Student: The target is Immunity protein 8 from Paenibacillaceae: MLVIKALTKIFEDWGDDIDDFYITYHVDISPKEINGASDLFSFELISPRRLERMVGQGDIIIGRGHIITGDFNEKKLEETLRHIINKCSDGDINKANHNLSKYFRWEMDE
The starting nanobody, numbered sequentially along its chain: QVQLQESGGGLVQAGGSLRLSCAASGNSISNFVVGWYRQAPGKEREFVAGIGGDGTNYADSVKGRFTISRDNAKNTVYLQMNSLKPEDTAVYYCAAVDPRRQGFYWGQGTQVTVSS

The predicted pose of the binder on its target:
């Protein structure tokens, strides 16, 4: 069973209002029984207001690795992450990491 | 593609300072989120510091002692490490993430050893 070993904000960018944010996270994921050998994934938490401004200024954002939410709520984020990670779980760690890479940017992406 | 090369590691006495560099080649990392991680023997990999755009973030264990910075003209990210302690001994790795174009890159690491 996969668990979160660490969830870290690498970078936070906040506008003037609480609904204007773009935060880069790293999440360390491994089977519960494994220590010292996690896989690192990266994702962004982005508000719709920030997303609209970025694409309106001509940015093209490839959607993998982005979680879009109207308000910053770290408890809801963690619940969502656990749900995704549980759905991606597999007895074969390589399959699990491949499943996770469909949602998050995996450190071993080729 | 981006290649990252760490440098600046070495042996230093407790209380001393080191500056680590993470030099990028192959493409600009000015728009990337760049972080430093460290790993000591027998321990889990630990986030140290991160930089993106104009903002930074630090692990609690290094706040006030370490400073991350970026020089876009040199395509390089730095980690200034002051007031070093024996527990800072580790291999230090830089990682760069391109959130818009799906890149995730690691350097090979540089050893930092702090003697008492």
């Amino acid at each position: 069973m996969l668990v979160i070993k660490a969830l870290t904000k690498i970078f936070e960018d906040w506008g003037d209002d609480i609904d204007d944010f773009y935060i880069t996270y790293h999440v360390d994921i491994s089977p519960k029984e494994i220590n010292g050998a996690s896989d690192l994934f990266s994702f962004e938490l982005i508000s719709p207001r920030r997303l609209e401004r970025m694409v309106g200024q001509g940015d093209i954002i490839i959607g993998r690795g982005h979680i879009i939410t109207g308000d910053f709520n770290e408890k809801k984020l963690e619940e969502t992450l656990r749900h995704i990670i549980n759905k991606c779980s597999d007895g074969d760690i390589n399959k699990a990491n491949h499943n996770l890479s469909k949602y998050f940017r995996w450190e071993m992406d080729e | 593609q981006v290649q990252l090369q760490e440098s600046g590691g070495g042996l230093v006495q407790a209380g001393g300072s080191l500056r680590l560099s993470c030099a990028a080649s192959g493409n600009s990392i000015s728009n990337f989120v760049v972080g430093w991680y460290r790993q000591a023997p027998g321990k889990e990999r630990e986030f140290v510091a991160g930089i993106g755009g104009d903002g930074t973030n630090y692990a609690d264990s290094v706040k006030g002692r370490f400073t991350i910075s970026r020089d876009n003209a040199k395509n390089t990210v730095y980690l200034q490490m002051n007031s070093l302690k024996p527990e800072d001994t580790a291999v230090y790795y830089c990682a760069a993430v391109d959130p818009r174009r799906q890149g995730f890159y690691w350097g090979q690491g540089t050893q930092v050893t702090v003697s008492s």

Tutor: Every structure and effect here comes from a computed prediction of the interface, not from measurement.

Student: Would you expect D54L to destabilise the complex?

Tutor: Yes, it is likely destabilised. The binder's Asp54, in CDR2, has no lasting contact with the target, and the leucine variant cannot be placed reliably, so the contacts don't explain the loss.

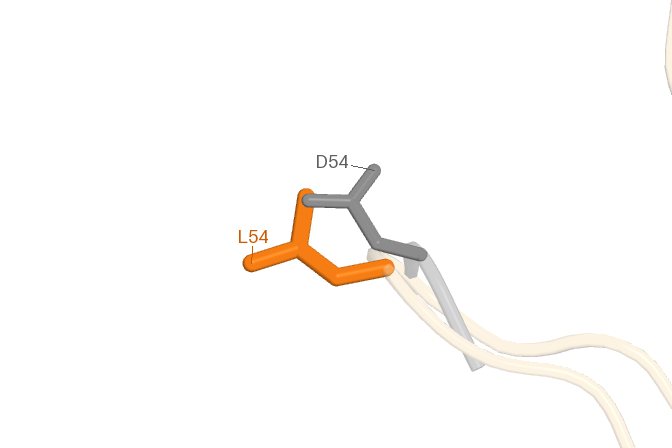
D54L, with the old side chain gray and the new one orange; target residues, blue in close-ups, are too distant to appear. These views use one predicted model apiece and draw its polar contacts as dashes; the discussion ignores those that don't recur across predictions.

Student: Does V33I/N57S improve complementarity?

Tutor: No, predicted binding worsens. Val33 in CDR1 rests against the target's Ile10, Phe11 and Thr24, while Asn57 in CDR2 hydrogen-bonds to the backbone of target Lys9. The new binding mode is uncertain, and either replacement could be responsible.

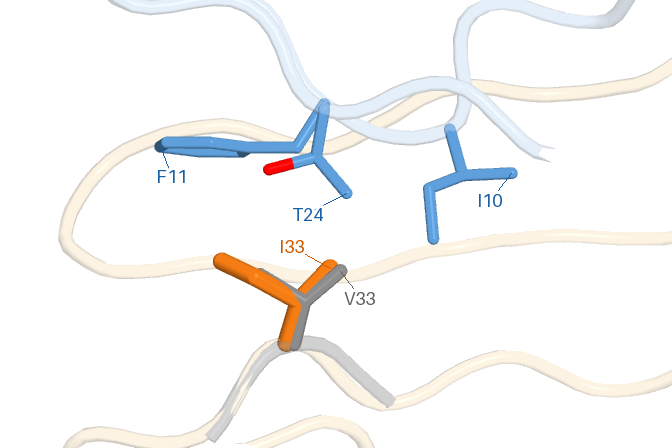
V33I with target Ile10, Phe11 and Thr24.

Student: Where does P99I stand relative to the running best?

Tutor: Behind it, as modelled. Pro99 in CDR3 lies against target Glu44, and isoleucine yields no dependable arrangement. Proline's ring restricts the backbone, so it may help shape the loop.

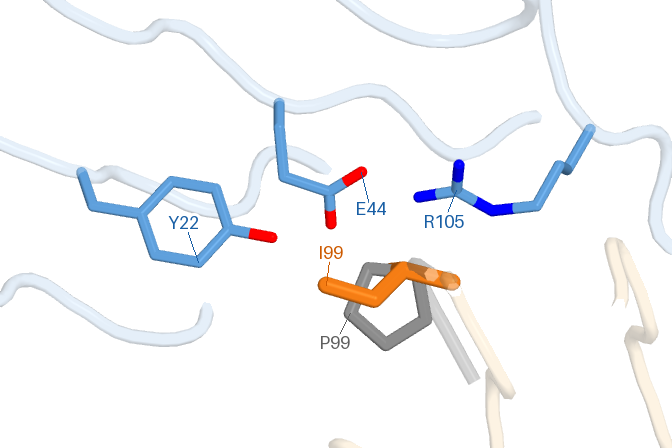
P99I with target Tyr22, Glu44 and Arg105.

Student: Would D98S destabilise the complex?

Tutor: Yes, it likely would. Asp98 in CDR3 only grazes target Arg105, and the serine variant's position is unresolved. So faint a contact offers little explanation.

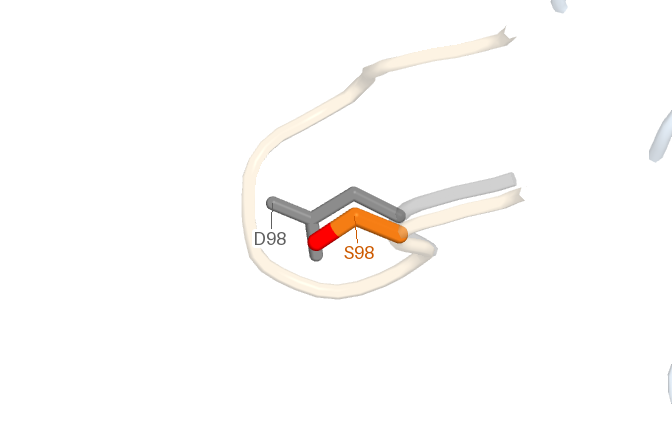
D98S, with no target residue near enough to draw.

Student: Does V97D improve the fit?

Tutor: Yes, predicted binding improves. Val97 in CDR3 simply touches target Ser42, whereas aspartate hydrogen-bonds to it and forms a salt bridge with target Arg105. Those bonds probably outweigh the like charge of target Glu44 nearby and the binder's Gln102 losing a backbone hydrogen bond. This becomes the running best.

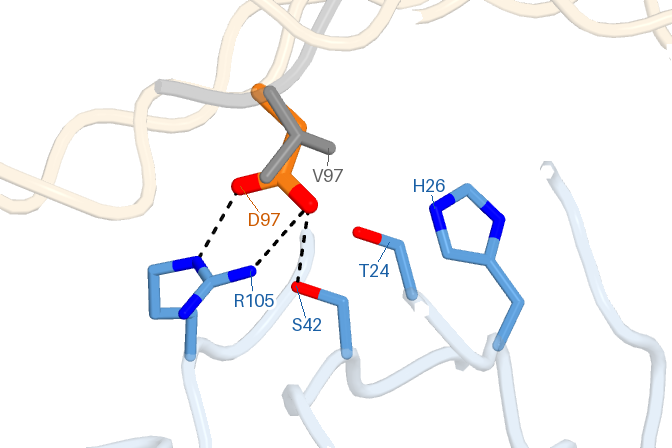
V97D with target Thr24, His26, Ser42 and Arg105.

Student: Where does V33A/D98F/Q102N stand?

Tutor: Far behind in the prediction, with no trustworthy placement. Alanine offers less surface to the target's Ile10 and Phe11, phenylalanine replaces a charge with bulk, and asparagine shortens a CDR3 side chain at a position that hydrogen-bonds to target Arg64. Their effects cannot be separated.

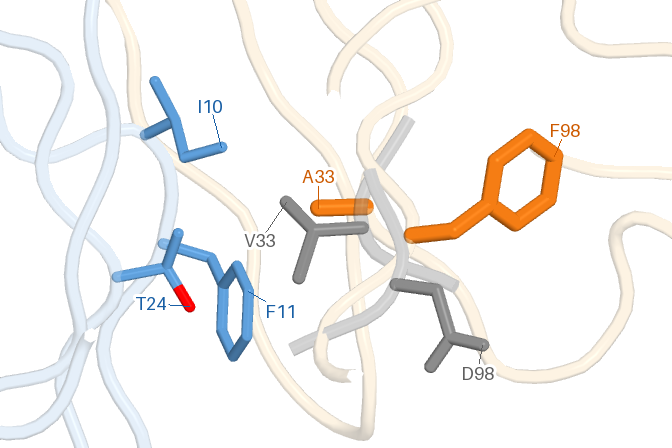
V33A and D98F with target Ile10, Phe11 and Thr24.

Student: Would you expect G52V/D97Y/R100Q to destabilise the complex?

Tutor: Yes, likely by a lot, and how it would dock is unclear. Valine enlarges a CDR2 glycine that brushes target Phe11. The other replacements remove the charges behind two CDR3 salt bridges, Asp97 to target Arg105 and Arg100 to target Asp59. Any of these could contribute.

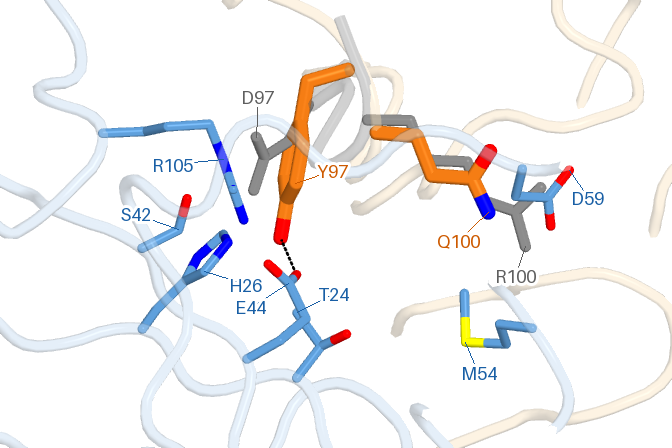
D97Y and R100Q with target residues including Ser42, Asp59 and Arg105.

Student: Does N57E improve complementarity?

Tutor: No, modelled binding worsens. Glutamate touches target Ile10, but loses asparagine's hydrogen bond to the target's Lys9 backbone and sits near target Glu12. A lost bond and charge repulsion are plausible causes.

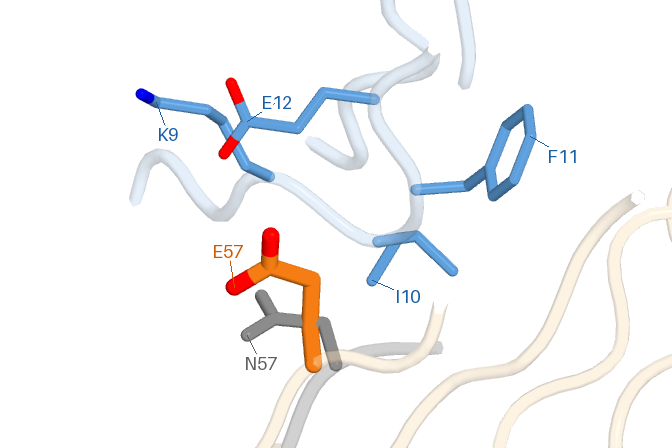
N57E with target Lys9, Ile10, Phe11 and Glu12.

Student: How does V33S/N57H/D97F compare with the running best?

Tutor: It is predicted to fall far behind, without a settled binding mode. Serine puts a polar group by the target's hydrophobic Ile10 and Phe11, histidine replaces the asparagine bonded to target Lys9, and phenylalanine cannot keep Asp97's salt bridge. No single culprit is identifiable.

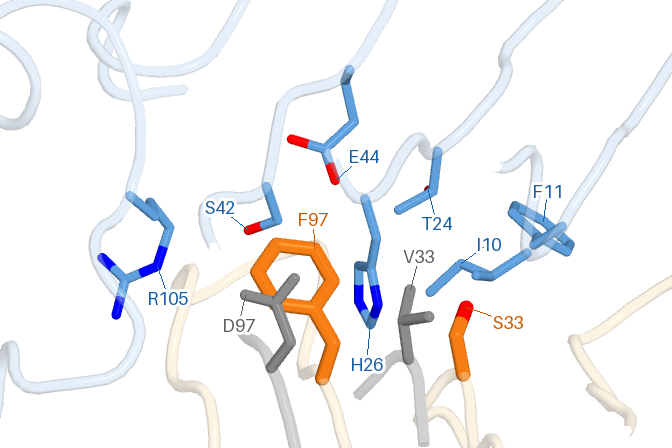
D97F and V33S with target residues including Ile10, Phe11, Ser42 and Arg105.

Student: Would G52P/R100S destabilise the complex?

Tutor: Yes, a large loss of stability is expected, and the geometry is uncertain. Proline constrains CDR2 where glycine allows freedom, and serine gives up Arg100's salt bridge to target Asp59. Either or both may matter.

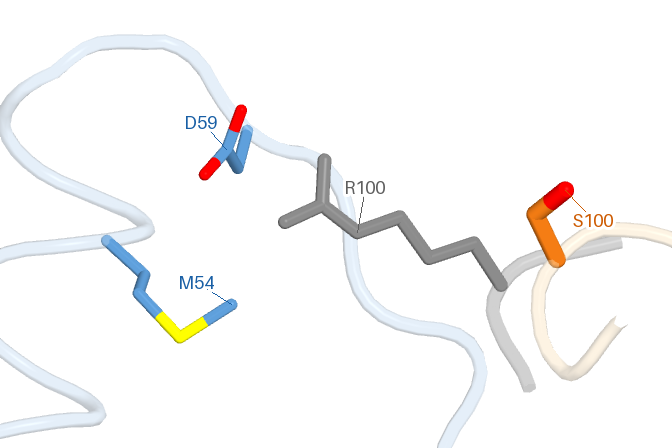
R100S with target Met54 and Asp59.

Student: Does G52V alone improve the fit?

Tutor: No, predicted binding worsens, though less than alongside D97Y/R100Q. Valine makes fuller contact with target Phe11 than glycine does, but the binder's Val33 loses its contact with that residue. The added bulk may be displacing a useful neighbour.

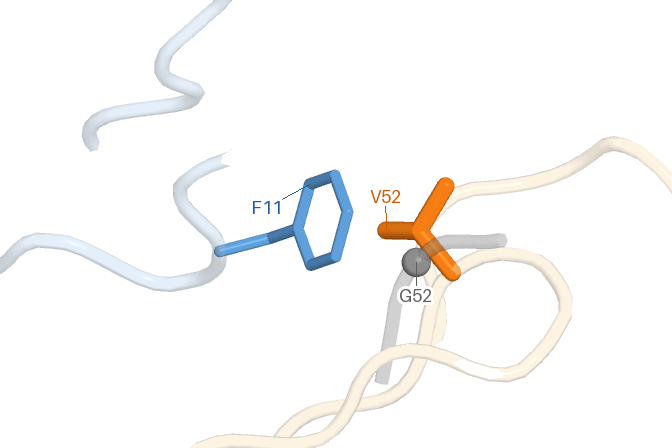
G52V with target Phe11.

Student: Where does I51L stand?

Tutor: About level, by prediction. Ile51 in CDR2 skims target Ile10, and leucine skims both Ile10 and Phe11. Exchanging similar hydrophobic side chains at the fringe seems to matter little, and the running best keeps isoleucine.

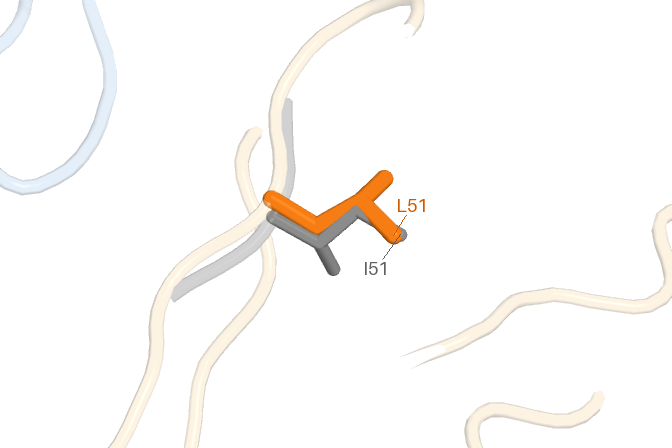
I51L, with no target residue near enough to draw.

Student: Would you expect P99L to destabilise the complex?

Tutor: Yes, it is likely destabilised. Leucine keeps proline's contact with target Glu44. Elsewhere the binder gains hydrogen bonds, although its Phe104 leaves target Trp106, so the contacts give no clear reason. With isoleucine also faring worse, I suspect proline's backbone constraint matters.

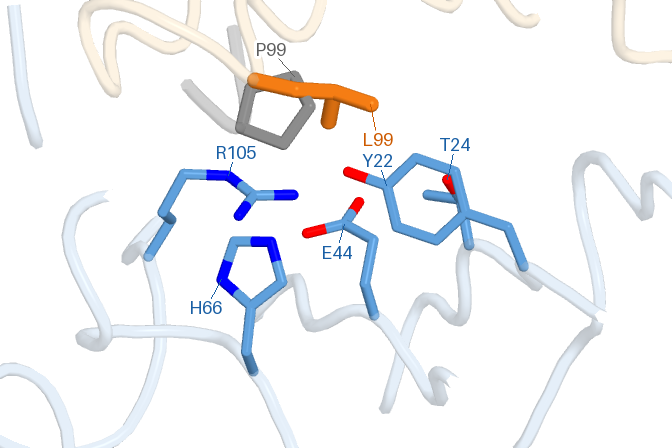
P99L with target residues including Tyr22, Glu44 and Arg105.

Student: Does G53W/F104L improve complementarity?

Tutor: Yes, predicted binding improves greatly. Gly53 in CDR2 has no stable contact, whereas tryptophan lies against the target's aromatic Phe11 and Tyr22 and hydrogen-bonds to its Asp13. In CDR3, Phe104 touches target His26, Leu40, Ser42, Trp106 and Glu107, while leucine keeps only Glu107. The binder's Asp97 also gains a hydrogen bond to target His26. Tryptophan is a tempting explanation, but neither replacement is assessed alone. Both enter the running best.

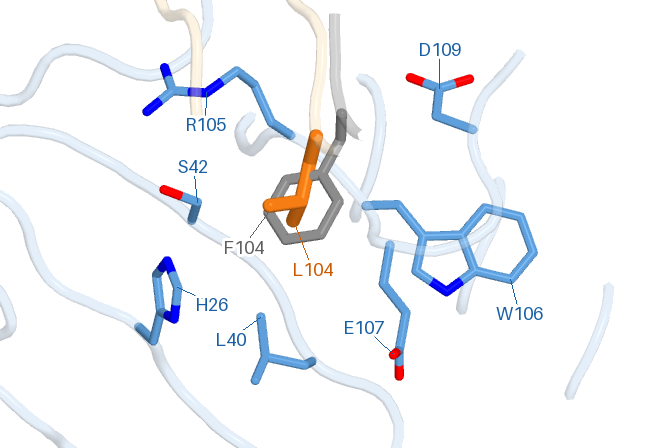
F104L with target residues including His26, Leu40, Ser42, Trp106 and Glu107.

Student: Where does W53G/D54G/L104F stand against that?

Tutor: Far behind, as computed. Phe104 regains its broad contacts, and Gly54 removes a negative charge near target Asp13. However, Trp53's aromatic contacts and hydrogen bond vanish, leaving both glycines just brushing target Phe11, and Asp97 loses its bond to target His26. This supports keeping Trp53 and Leu104 together without separating their contributions.

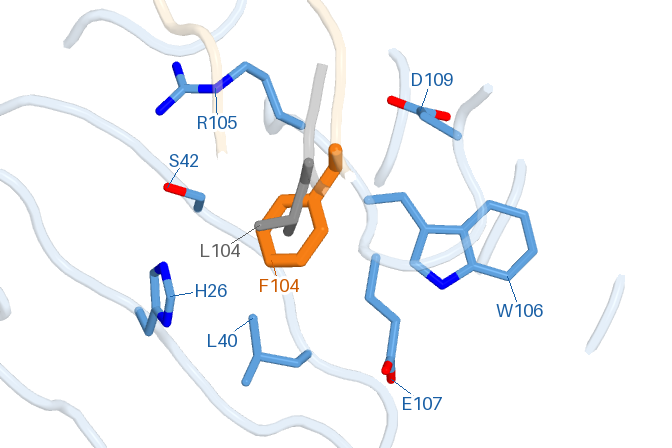
L104F with target residues including His26, Leu40, Ser42, Trp106 and Glu107.

Student: Would G35S/R100L/Q102S destabilise the complex?

Tutor: No, it is likely stabilised. In CDR1, Ser35 reaches target Ile10, where glycine has no steady contact. Leu100 trades the salt bridge with target Asp59 for close contact with Asp59 and Ile61, plus a backbone-to-backbone hydrogen bond with target Ile62. Ser102, like glutamine, hydrogen-bonds to target Arg64, and adds a bond through its own backbone. CDR3 may fit this edge more snugly, though no one replacement can take the credit. All three are kept.

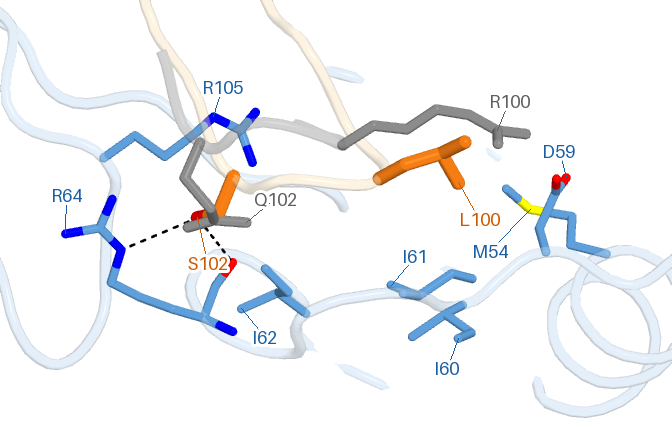
Q102S and R100L with target residues including Asp59, Ile61, Ile62, Arg64 and Arg105.

Student: Which design is best overall?

Tutor: That last one, carrying G35S/G53W/V97D/R100L/Q102S/F104L. It has a confidently modelled interface and is predicted to bind far better than the start. Its sequence is: QVQLQESGGGLVQAGGSLRLSCAASGNSISNFVVSWYRQAPGKEREFVAGIGWDGTNYADSVKGRFTISRDNAKNTVYLQMNSLKPEDTAVYYCAADDPLRSGLYWGQGTQVTVSS

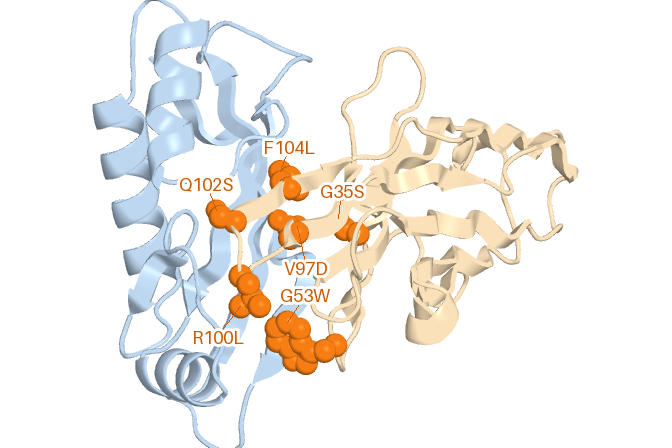
The final complex, with the target pale blue, the binder pale orange and side chains that differ from the start as orange spheres.

Student: What does this target want from a binder?

Tutor: The predictions favor an aspartate at binder position 97, facing the target's Ser42, His26 and Arg105. They also favor tryptophan at 53, against target Phe11 and Tyr22, paired with leucine at 104. Hydrophobic Leu100 and small, polar Ser102 along target Ile61 to Arg64 do well together with Ser35, so a salt bridge at 100 appears dispensable.

The binder retains Val33 against the target's hydrophobic patch, Asn57 as a hydrogen-bond partner and Pro99 in CDR3. Its framework also carries contacts, though these positions are never varied: aromatic Tyr37, Phe47 and Trp106 lie on the target's strands, and Arg45 forms salt bridges with target Asp28 and Glu107.

The predictions discourage valine at 52, leucine at 54, a negative charge at 57, serine at 98, and leucine or isoleucine at 99. Aromatic residues at 97 also look unpromising, though they appear only alongside other replacements.